The target is an Asp23/Gls24 family envelope stress response protein from Bacillota. Its site is mostly helical, with nonpolar side chains bordered by polar and charged ones.

Target sequence: MSEKQILNKISEEIIAMSASRAVLGVPGVNHLSDNLIEKIVGKDSPAKGIKVSKEKDKISIDVFVVVDYGVKIPQLAWDIQTTVKEHVLKIINVKVSAVNIHVQGVSLPKKFRRNDE

Starting design, an 83-residue minibinder: MSDKEVEELILLIKVLLKMLEEAFEELGENSPEIPALVREFRKLKRAFAEMEKGKKVSPDELIKLLRALLKVVKELMEFMENQ

In silico complex, binder last:
Amino acid sequence: MSEKQILNKISEEIIAMSASRAVLGVPGVNHLSDNLIEKIVGKDSPAKGIKVSKEKDKISIDVFVVVDYGVKIPQLAWDIQTTVKEHVLKIINVKVSAVNIHVQGVSLPKKFRRNDE
Amino acid sequence: MSDKEVEELILLIKVLLKMLEEAFEELGENSPEIPALVREFRKLKRAFAEMEKGKKVSPDELIKLLRALLKVVKELMEFMENQ
Repeated sequence: MSEKQILNKISEEIIAMSASRAVLGVPGVNHLSDNLIEKIVGKDSPAKGIKVSKEKDKISIDVFVVVDYGVKIPQLAWDIQTTVKEHVLKIINVKVSAVNIHVQGVSLPKKFRRNDE
Repeated sequence: MSDKEVEELILLIKVLLKMLEEAFEELGENSPEIPALVREFRKLKRAFAEMEKGKKVSPDELIKLLRALLKVVKELMEFMENQ
């Protein structure tokens, strides 16, 4: 990894970590999901399920989530987008241009797990 | 500011300190600007250590410290782009 790539990755990692904490604080989010982007990058990241992209001075965040059973997905997606933008700005002073929500799955209710067998 | 936000700030600062220390080790001292940035980094690292000892953790001071560390990252990136 080149020196410029290392420095750029530091900023993106800090943004991704802050975004991850914001996402996990939204009611209805079960957990952040594995995605192909994390596997392609090839490193363990504490910001699982978050991809930060920079184009000139615009920052975009892709969020990959598993949501709780029964949530209203459009409302939850709006809540995640709003919370991430506000949190990253408050903590890091970075304006996020876009937050794209990718719902990877729904956590099944307890009665779908056959623990009594 | 909530206790969870203070915990987040402390975690972000610790990660950033570790990543910058590793970056400075890899970059070496290839120009006069890098030693000045290393000195600024070490001052910020010391300031954080003193905050932890004093147990008077101000959220505003943590935010200022985090942003100062990110400024060091930005200045390093600018130097590397001018190479």

Every effect described here comes from a computed assessment of a predicted interface, so neither structures nor outcomes are measured. The binder meets the target through helices 1 and 3. Each candidate changes the best binder so far, called the template, and is compared with it.

## Candidate 1: E8R/M77D

Binder E8, in helix 1, hydrogen-bonds to target S18 and H87 and lies against R21. Binder M77, in helix 3, touches target L7 and N8. When E8R/M77D is applied, contact with the target should weaken sharply, so the template stands. No reliable pose emerges. Arginine beside target R21 and aspartate beside target L7 are both plausible causes.

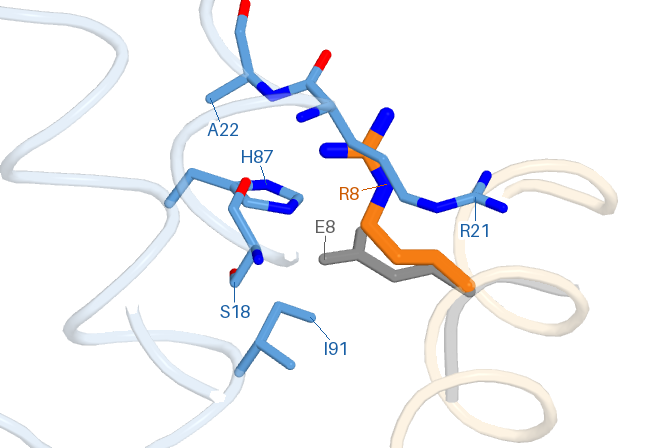
E8R laid onto the template's pose near target S18, R21 and H87, with the old side chain gray, the new one orange and target residues blue. In every panel, a dashed line is a polar contact in that particular model; only those that persist from model to model count as bonds in the text.

## Candidate 2: M19L/E26K/M80N

In helix 1, binder M19 rests on target I10 and E13, and binder E26 grazes target E3 and I6. Binder M80, in helix 3, meets target E3. M19L/E26K/M80N likely leaves complex formation about unaffected and is not kept. Leucine preserves methionine's contacts, lysine reaches target I6, and asparagine mostly lets go of target E3, so gains and losses may cancel.

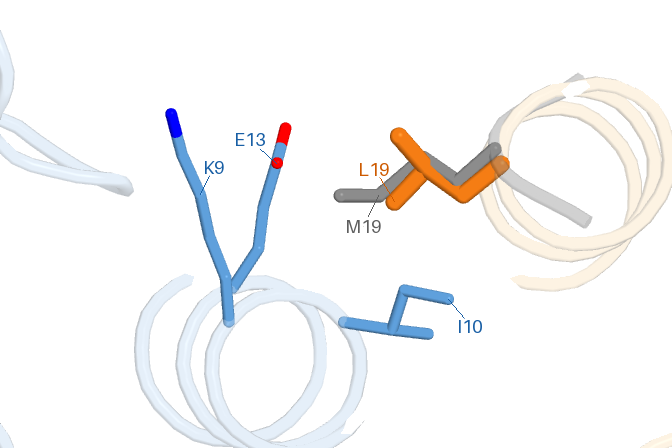
M19L beside target K9, I10 and E13.

## Candidate 3: K4D/L12I/M80V

Binder K4 has no steady partner, while L12 touches target M17, and binder M80 touches target E3. Grafting K4D/L12I/M80V onto the template improves its predicted grip, and all three carry forward. The aspartate makes a backbone hydrogen bond with target R21, the isoleucine spans target I14 and M17, and the valine covers target E3, K4 and L7. Branched side chains may fit better here, though no change is isolated.

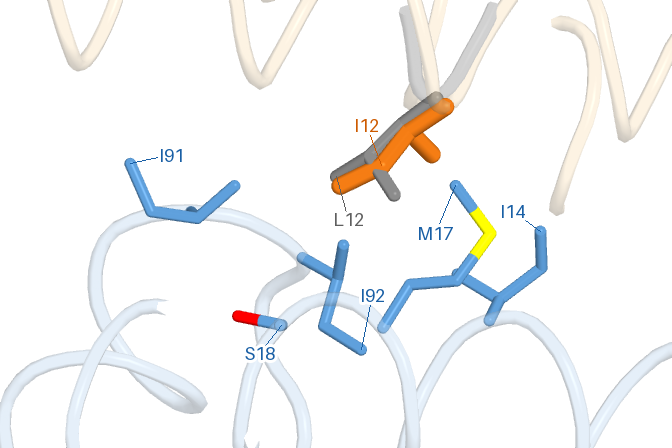
L12I among target I14, M17, I91 and I92.

## Candidate 4: E7Q/E29L/R67Q

Binder E7 skims target R21, the binder's loop residue E29 has no steady contact, and its R67, in helix 3, leans on target N93. Introduced into the binder, E7Q/E29L/R67Q gives improved computed affinity and makes a new template. Binder Q67 hydrogen-bonds to the backbone of target I92, while the other two hardly engage. That bond may help, as may shedding negative charge near target E3.

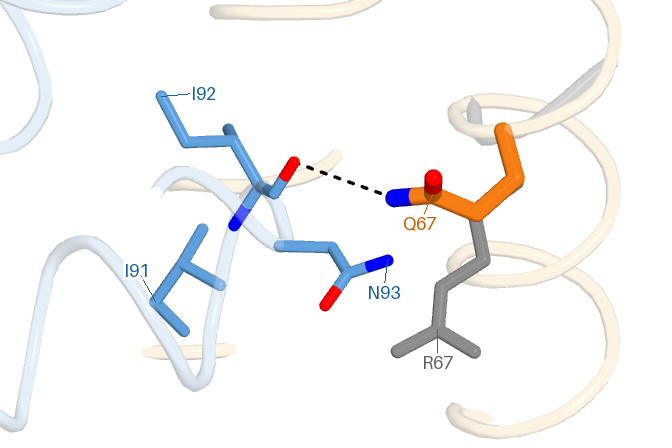
R67Q beside target I91, I92 and N93.

## Candidate 5: L20Q/L66Q

Binder L20 brushes target I10, and binder L66 sits against target I92. When you put L20Q/L66Q into the binder, predicted affinity falls, so both leucines stay. The glutamines reach the same partners, and Q66 adds a hydrogen bond to the backbone of target I91. This probably fails to repay the cost of placing polar amides against isoleucines.

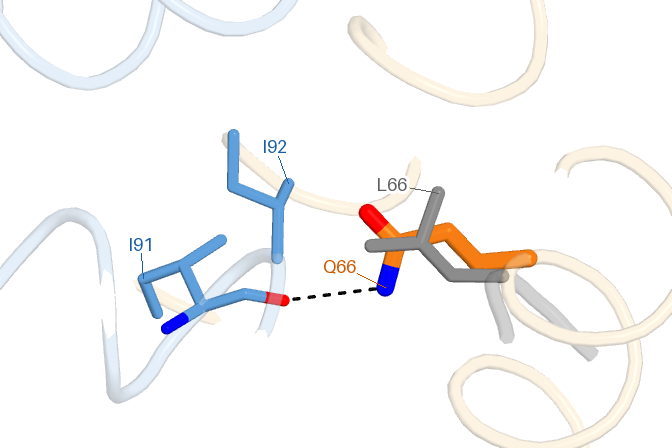
L66Q next to target I91 and I92.

## Candidate 6: V15Y

Binder V15, midway along helix 1, touches target M17. If the binder undergoes V15Y, its complex is expected to form less readily, and the template keeps valine. The tyrosine covers target E13, I14 and M17 and hydrogen-bonds to E13. However, binder L11 loses target M17 and binder M19 loses target E13, suggesting that the ring crowds its neighbours.

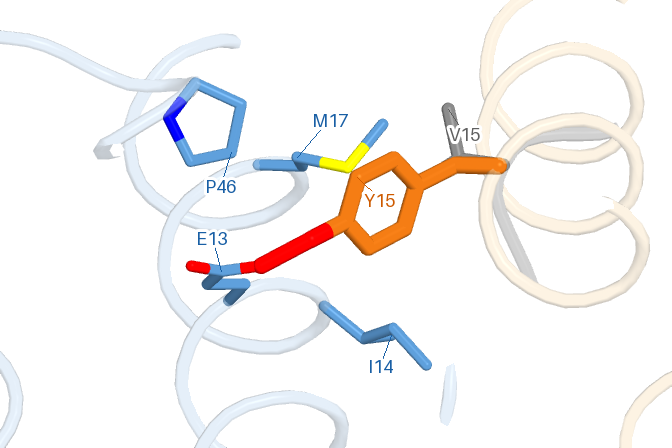
V15Y against target E13, I14 and M17.

## Candidate 7: D4E/M19A

In the current template, D4 forms a salt bridge with target R21, and binder M19 stretches across target K9, I10 and E13. D4E/M19A likely disfavors complex formation strongly and is dropped. The glutamate finds no steady partner, and the alanine reaches only target I10. Either loss could matter.

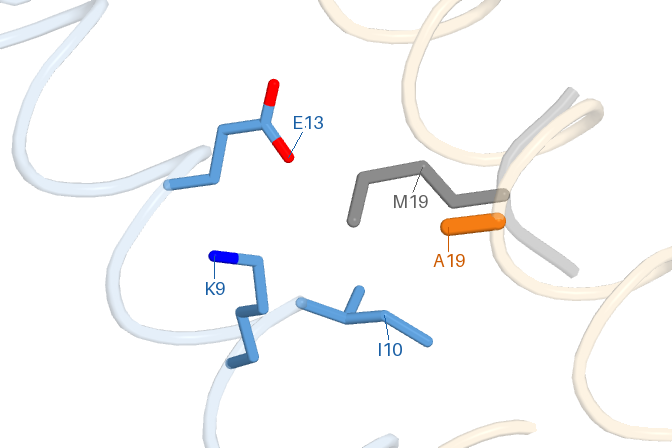
M19A, made together with D4E, near target K9, I10 and E13.

## Candidate 8: M19A

Now only binder M19 changes, where it covers target K9, I10 and E13. Grafting M19A onto the template greatly loosens its modelled grip, so methionine stays. Alanine again holds only target I10. This change is enough for a large loss, probably because it leaves that surface uncovered in this template.

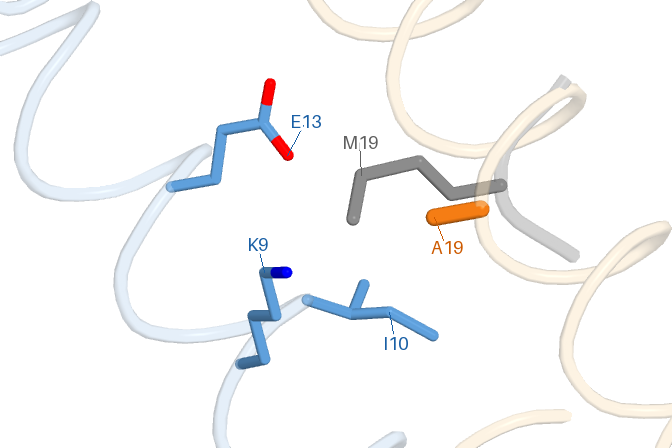
M19A alone, facing target K9, I10 and E13.

## Candidate 9: E8K/L20Q

Binder E8 hydrogen-bonds to target S18 and H87 beside R21 and I91, while binder L20 just reaches target I10. E8K/L20Q gives a severely compromised predicted affinity and is discarded. The binder cannot be placed with confidence. Lysine cannot accept hydrogen bonds as glutamate does and may repel target R21, although L20Q could share the blame.

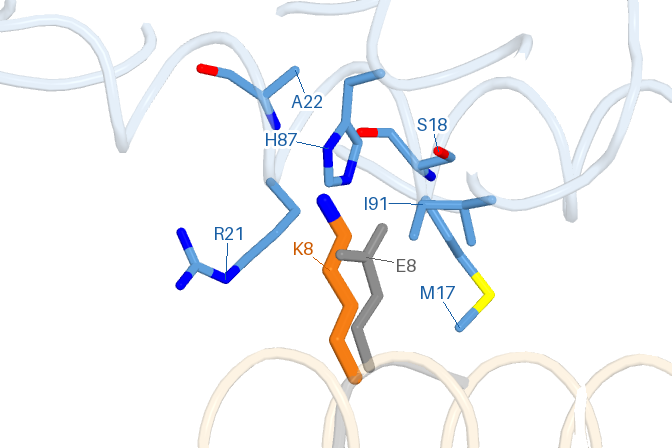
E8K laid onto the template's pose near target S18, R21 and H87.

## Candidate 10: D4I/E8Q/M77I

Binder D4 pairs with target R21, binder E8 bonds to target S18 and H87, and binder M77 touches target L7. When you put in D4I/E8Q/M77I, computed affinity falls steeply, and the template is unchanged. There is no dependable pose to inspect. Removing two acids near target R21 is a reasonable suspect, but the effects cannot be separated.

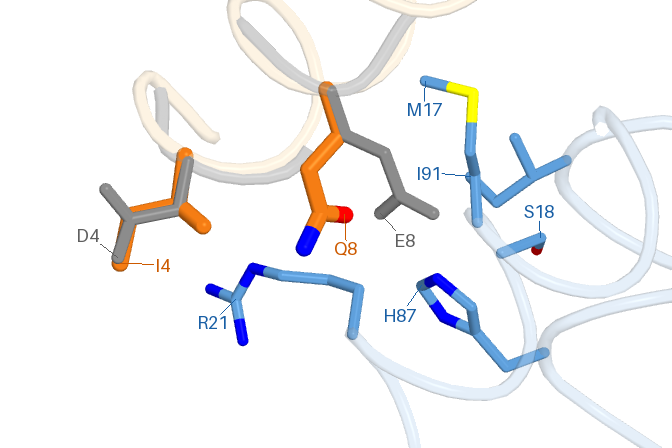
E8Q and D4I laid onto the template's pose by target S18, R21 and H87.

## Candidate 11: E5M/L16Q/M19V

Along helix 1, binder E5 forms a salt bridge with target K90, binder L16 touches target I14, and binder M19 covers target K9, I10 and E13. With E5M/L16Q/M19V, the complex is predicted to form far less readily, so none is kept. The pose is uncertain. A lost charge pair and reduced nonpolar cover may both contribute.

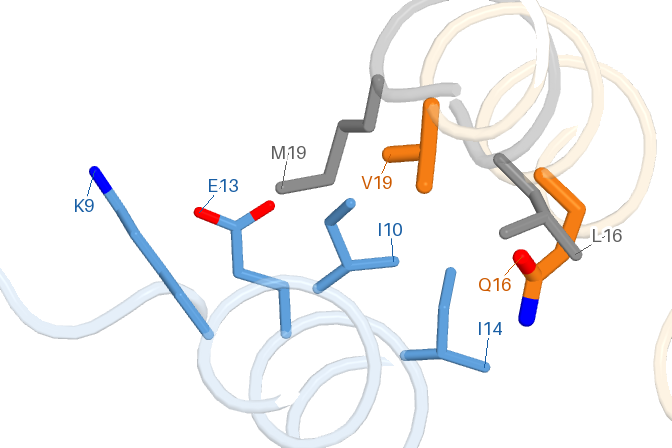
M19V and L16Q near target K9, I10, E13 and I14.

## Candidate 12: A23F

Binder A23, late in helix 1, only grazes target I6, L7 and I10. When A23F is applied, contact with the target should strengthen, and the change joins the template. The ring settles against target E3, I6 and L7. It apparently fills space that alanine leaves open, outweighing the contact that binder V80 loses with target L7.

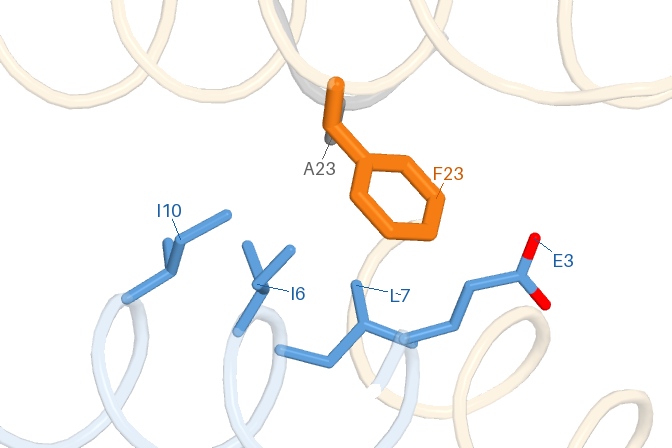
A23F among target E3, I6, L7 and I10.

## Candidate 13: V15Y/M77K

Binder V15 touches target M17, and binder M77 touches target L7. V15Y/M77K likely favors complex formation, and both carry forward. The tyrosine covers target E13, I14 and M17, again at the expense of contacts made by binder L11 and M19. The lysine lies along target L7 and N8 and hydrogen-bonds to S11. Since V15Y alone fares worse in candidate 6, the difference may come from the lysine or from binder F23 now being present.

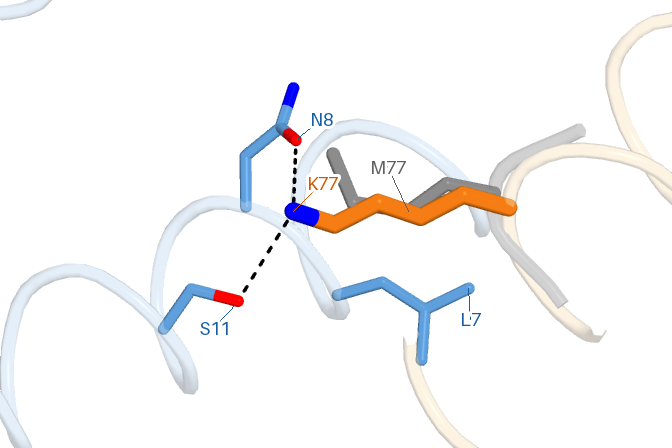
M77K beside target L7, N8 and S11.

## Candidate 14: M19A/I63K

Binder M19 now touches only target I10, and binder I63, in helix 3, has no steady partner. Grafting M19A/I63K onto the template improves its predicted grip, and both are adopted. The alanine keeps target I10, which binder Y15 now also reaches, and the lysine hydrogen-bonds to the backbone of target K90. Compare candidate 8: tyrosine seems to have taken over methionine's role, making alanine affordable, though the gain itself may belong to I63K.

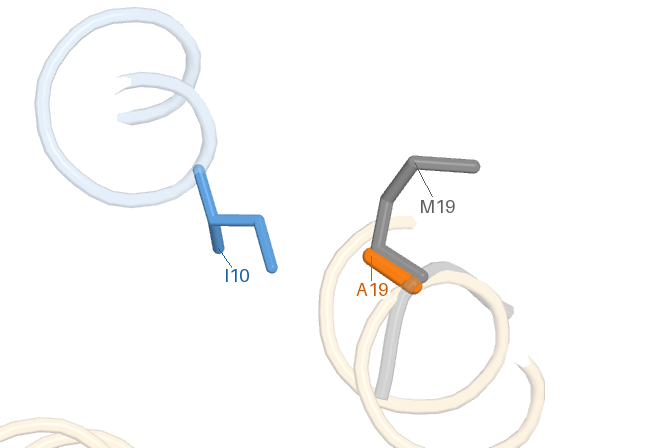
M19A next to target I10.

## Candidate 15: L11D/S58E

Binder L11 has only glancing contact with target M17, and binder S58, in a loop, has no steady contact. L11D/S58E gives a roughly conserved modelled affinity and is not adopted. The glutamate stays unengaged. Binder D11 forms a salt bridge with target R21 while binder D4 loses its own, so one pair probably just replaces another.

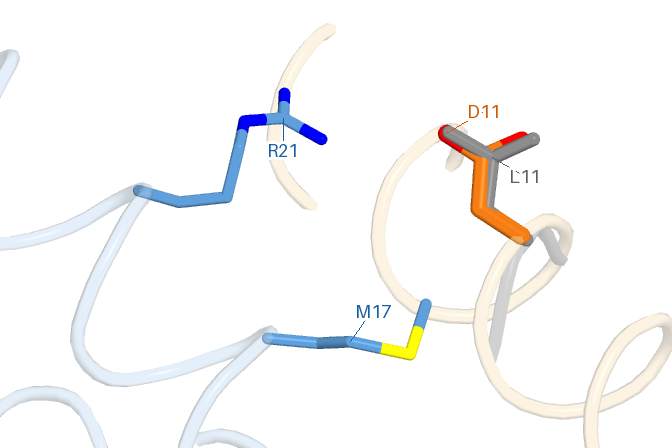
L11D near target M17 and R21.

## Candidate 16: F23I

Binder F23 lies against target E3, I6 and L7. When you put F23I into the binder, expected affinity falls, so phenylalanine stays. Isoleucine keeps target I6 and L7 but loses E3, which now sits near the like charge of binder E26. Binder E81 also loses its salt bridge with target K4. The smaller side chain seems to seat this end less well.

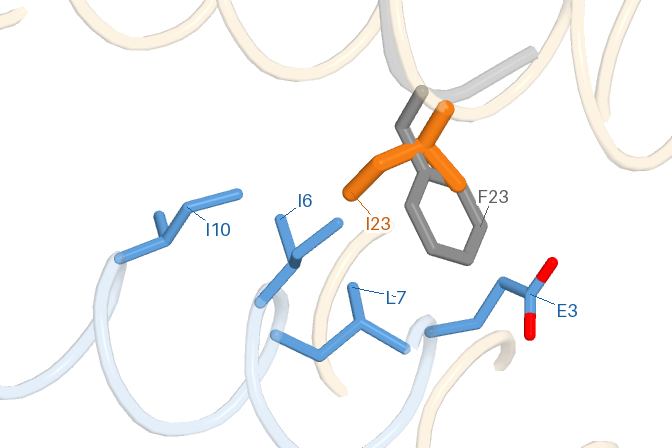
F23I among target E3, I6, L7 and I10.

## Candidate 17: F23Y/L66R

Binder F23 covers target E3, I6 and L7, and binder L66 touches target I92. If the binder undergoes F23Y/L66R, its complex is predicted to form much less readily, and neither is kept. Tyrosine retains the ring's contacts, while arginine meets target I91 and I92 and hydrogen-bonds to the I91 backbone. Binder D4, L9 and I12 lose target R21, I91 and M17, respectively. Arginine may disturb helix 1, though burying tyrosine's hydroxyl could also be costly.

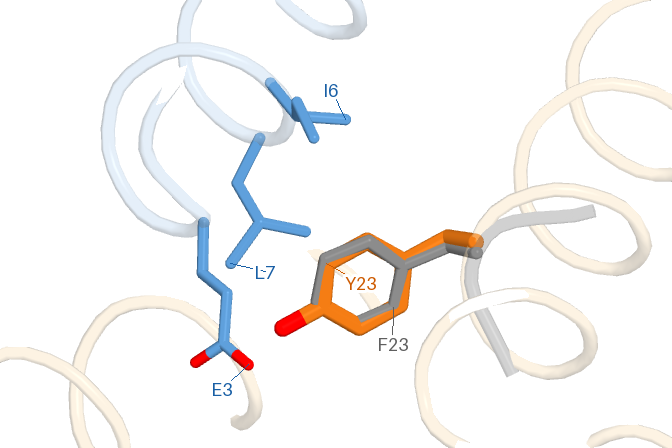
F23Y against target E3, I6 and L7.

## Candidate 18: K77L

Binder K77 lies along target L7 and N8 and hydrogen-bonds to S11. When K77L is applied, contact with the target should persist at about the same strength, and the template keeps lysine. Leucine rests on target K4 and L7, suggesting that nonpolar contact can substitute for the hydrogen bond.

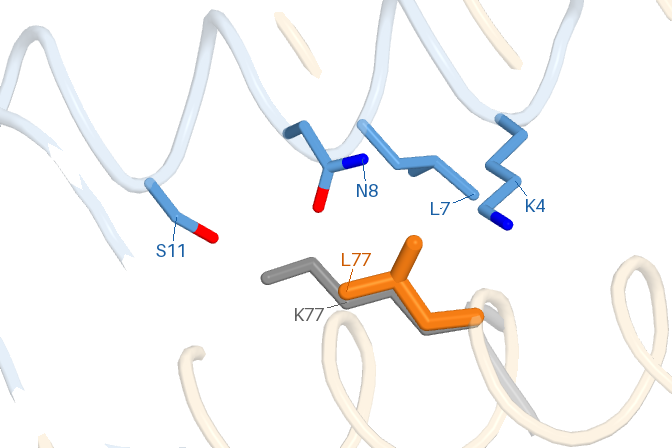
K77L beside target K4, L7, N8 and S11.

## What this target wants

The best design is candidate 14, with a confident modelled interface and far better predicted binding than the start. It carries K4D/E7Q/L12I/V15Y/M19A/A23F/E29L/I63K/R67Q/M77K/M80V.

Final sequence: MSDDEVQELILIIKYLLKALEEFFEELGLNSPEIPALVREFRKLKRAFAEMEKGKKVSPDELKKLLQALLKVVKELKEFVENQ

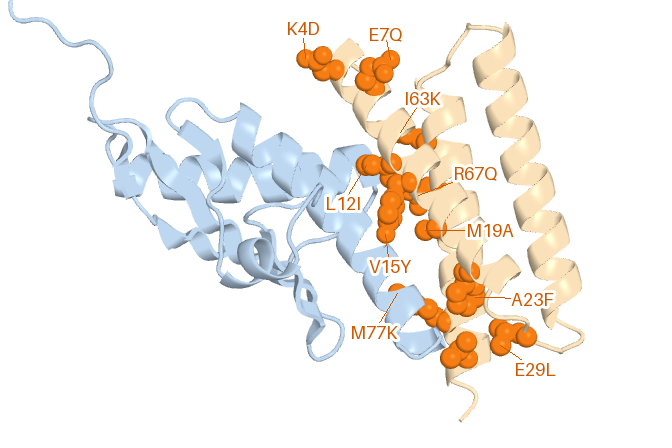
The final complex, with the target pale blue, the binder pale orange and side chains that differ from the start as orange spheres.

The predictions favor acids early in binder helix 1: D4 for target R21, binder E5 for target K90, and binder E8 for target S18 and H87. Every candidate replacing E8 fares far worse, although each carries other changes too.

Further along, they favor nonpolar cover from binder I12, L16 and F23 over the target stripe of I6, L7, I14 and M17. Binder positions 15 and 19 appear coupled: valine goes with methionine, while alanine at 19 succeeds only in a background that includes Y15 and K63.

In helix 3, the favored design sets L66 against target I92 and binder V80 against target E3 and K4, with binder K63 and Q67 bonding to target backbone. Position 77 accepts lysine or leucine. The predictions argue against positive charge at binder position 8, a smaller side chain at 23 and, less certainly, polar replacements at 66, even when these add a hydrogen bond.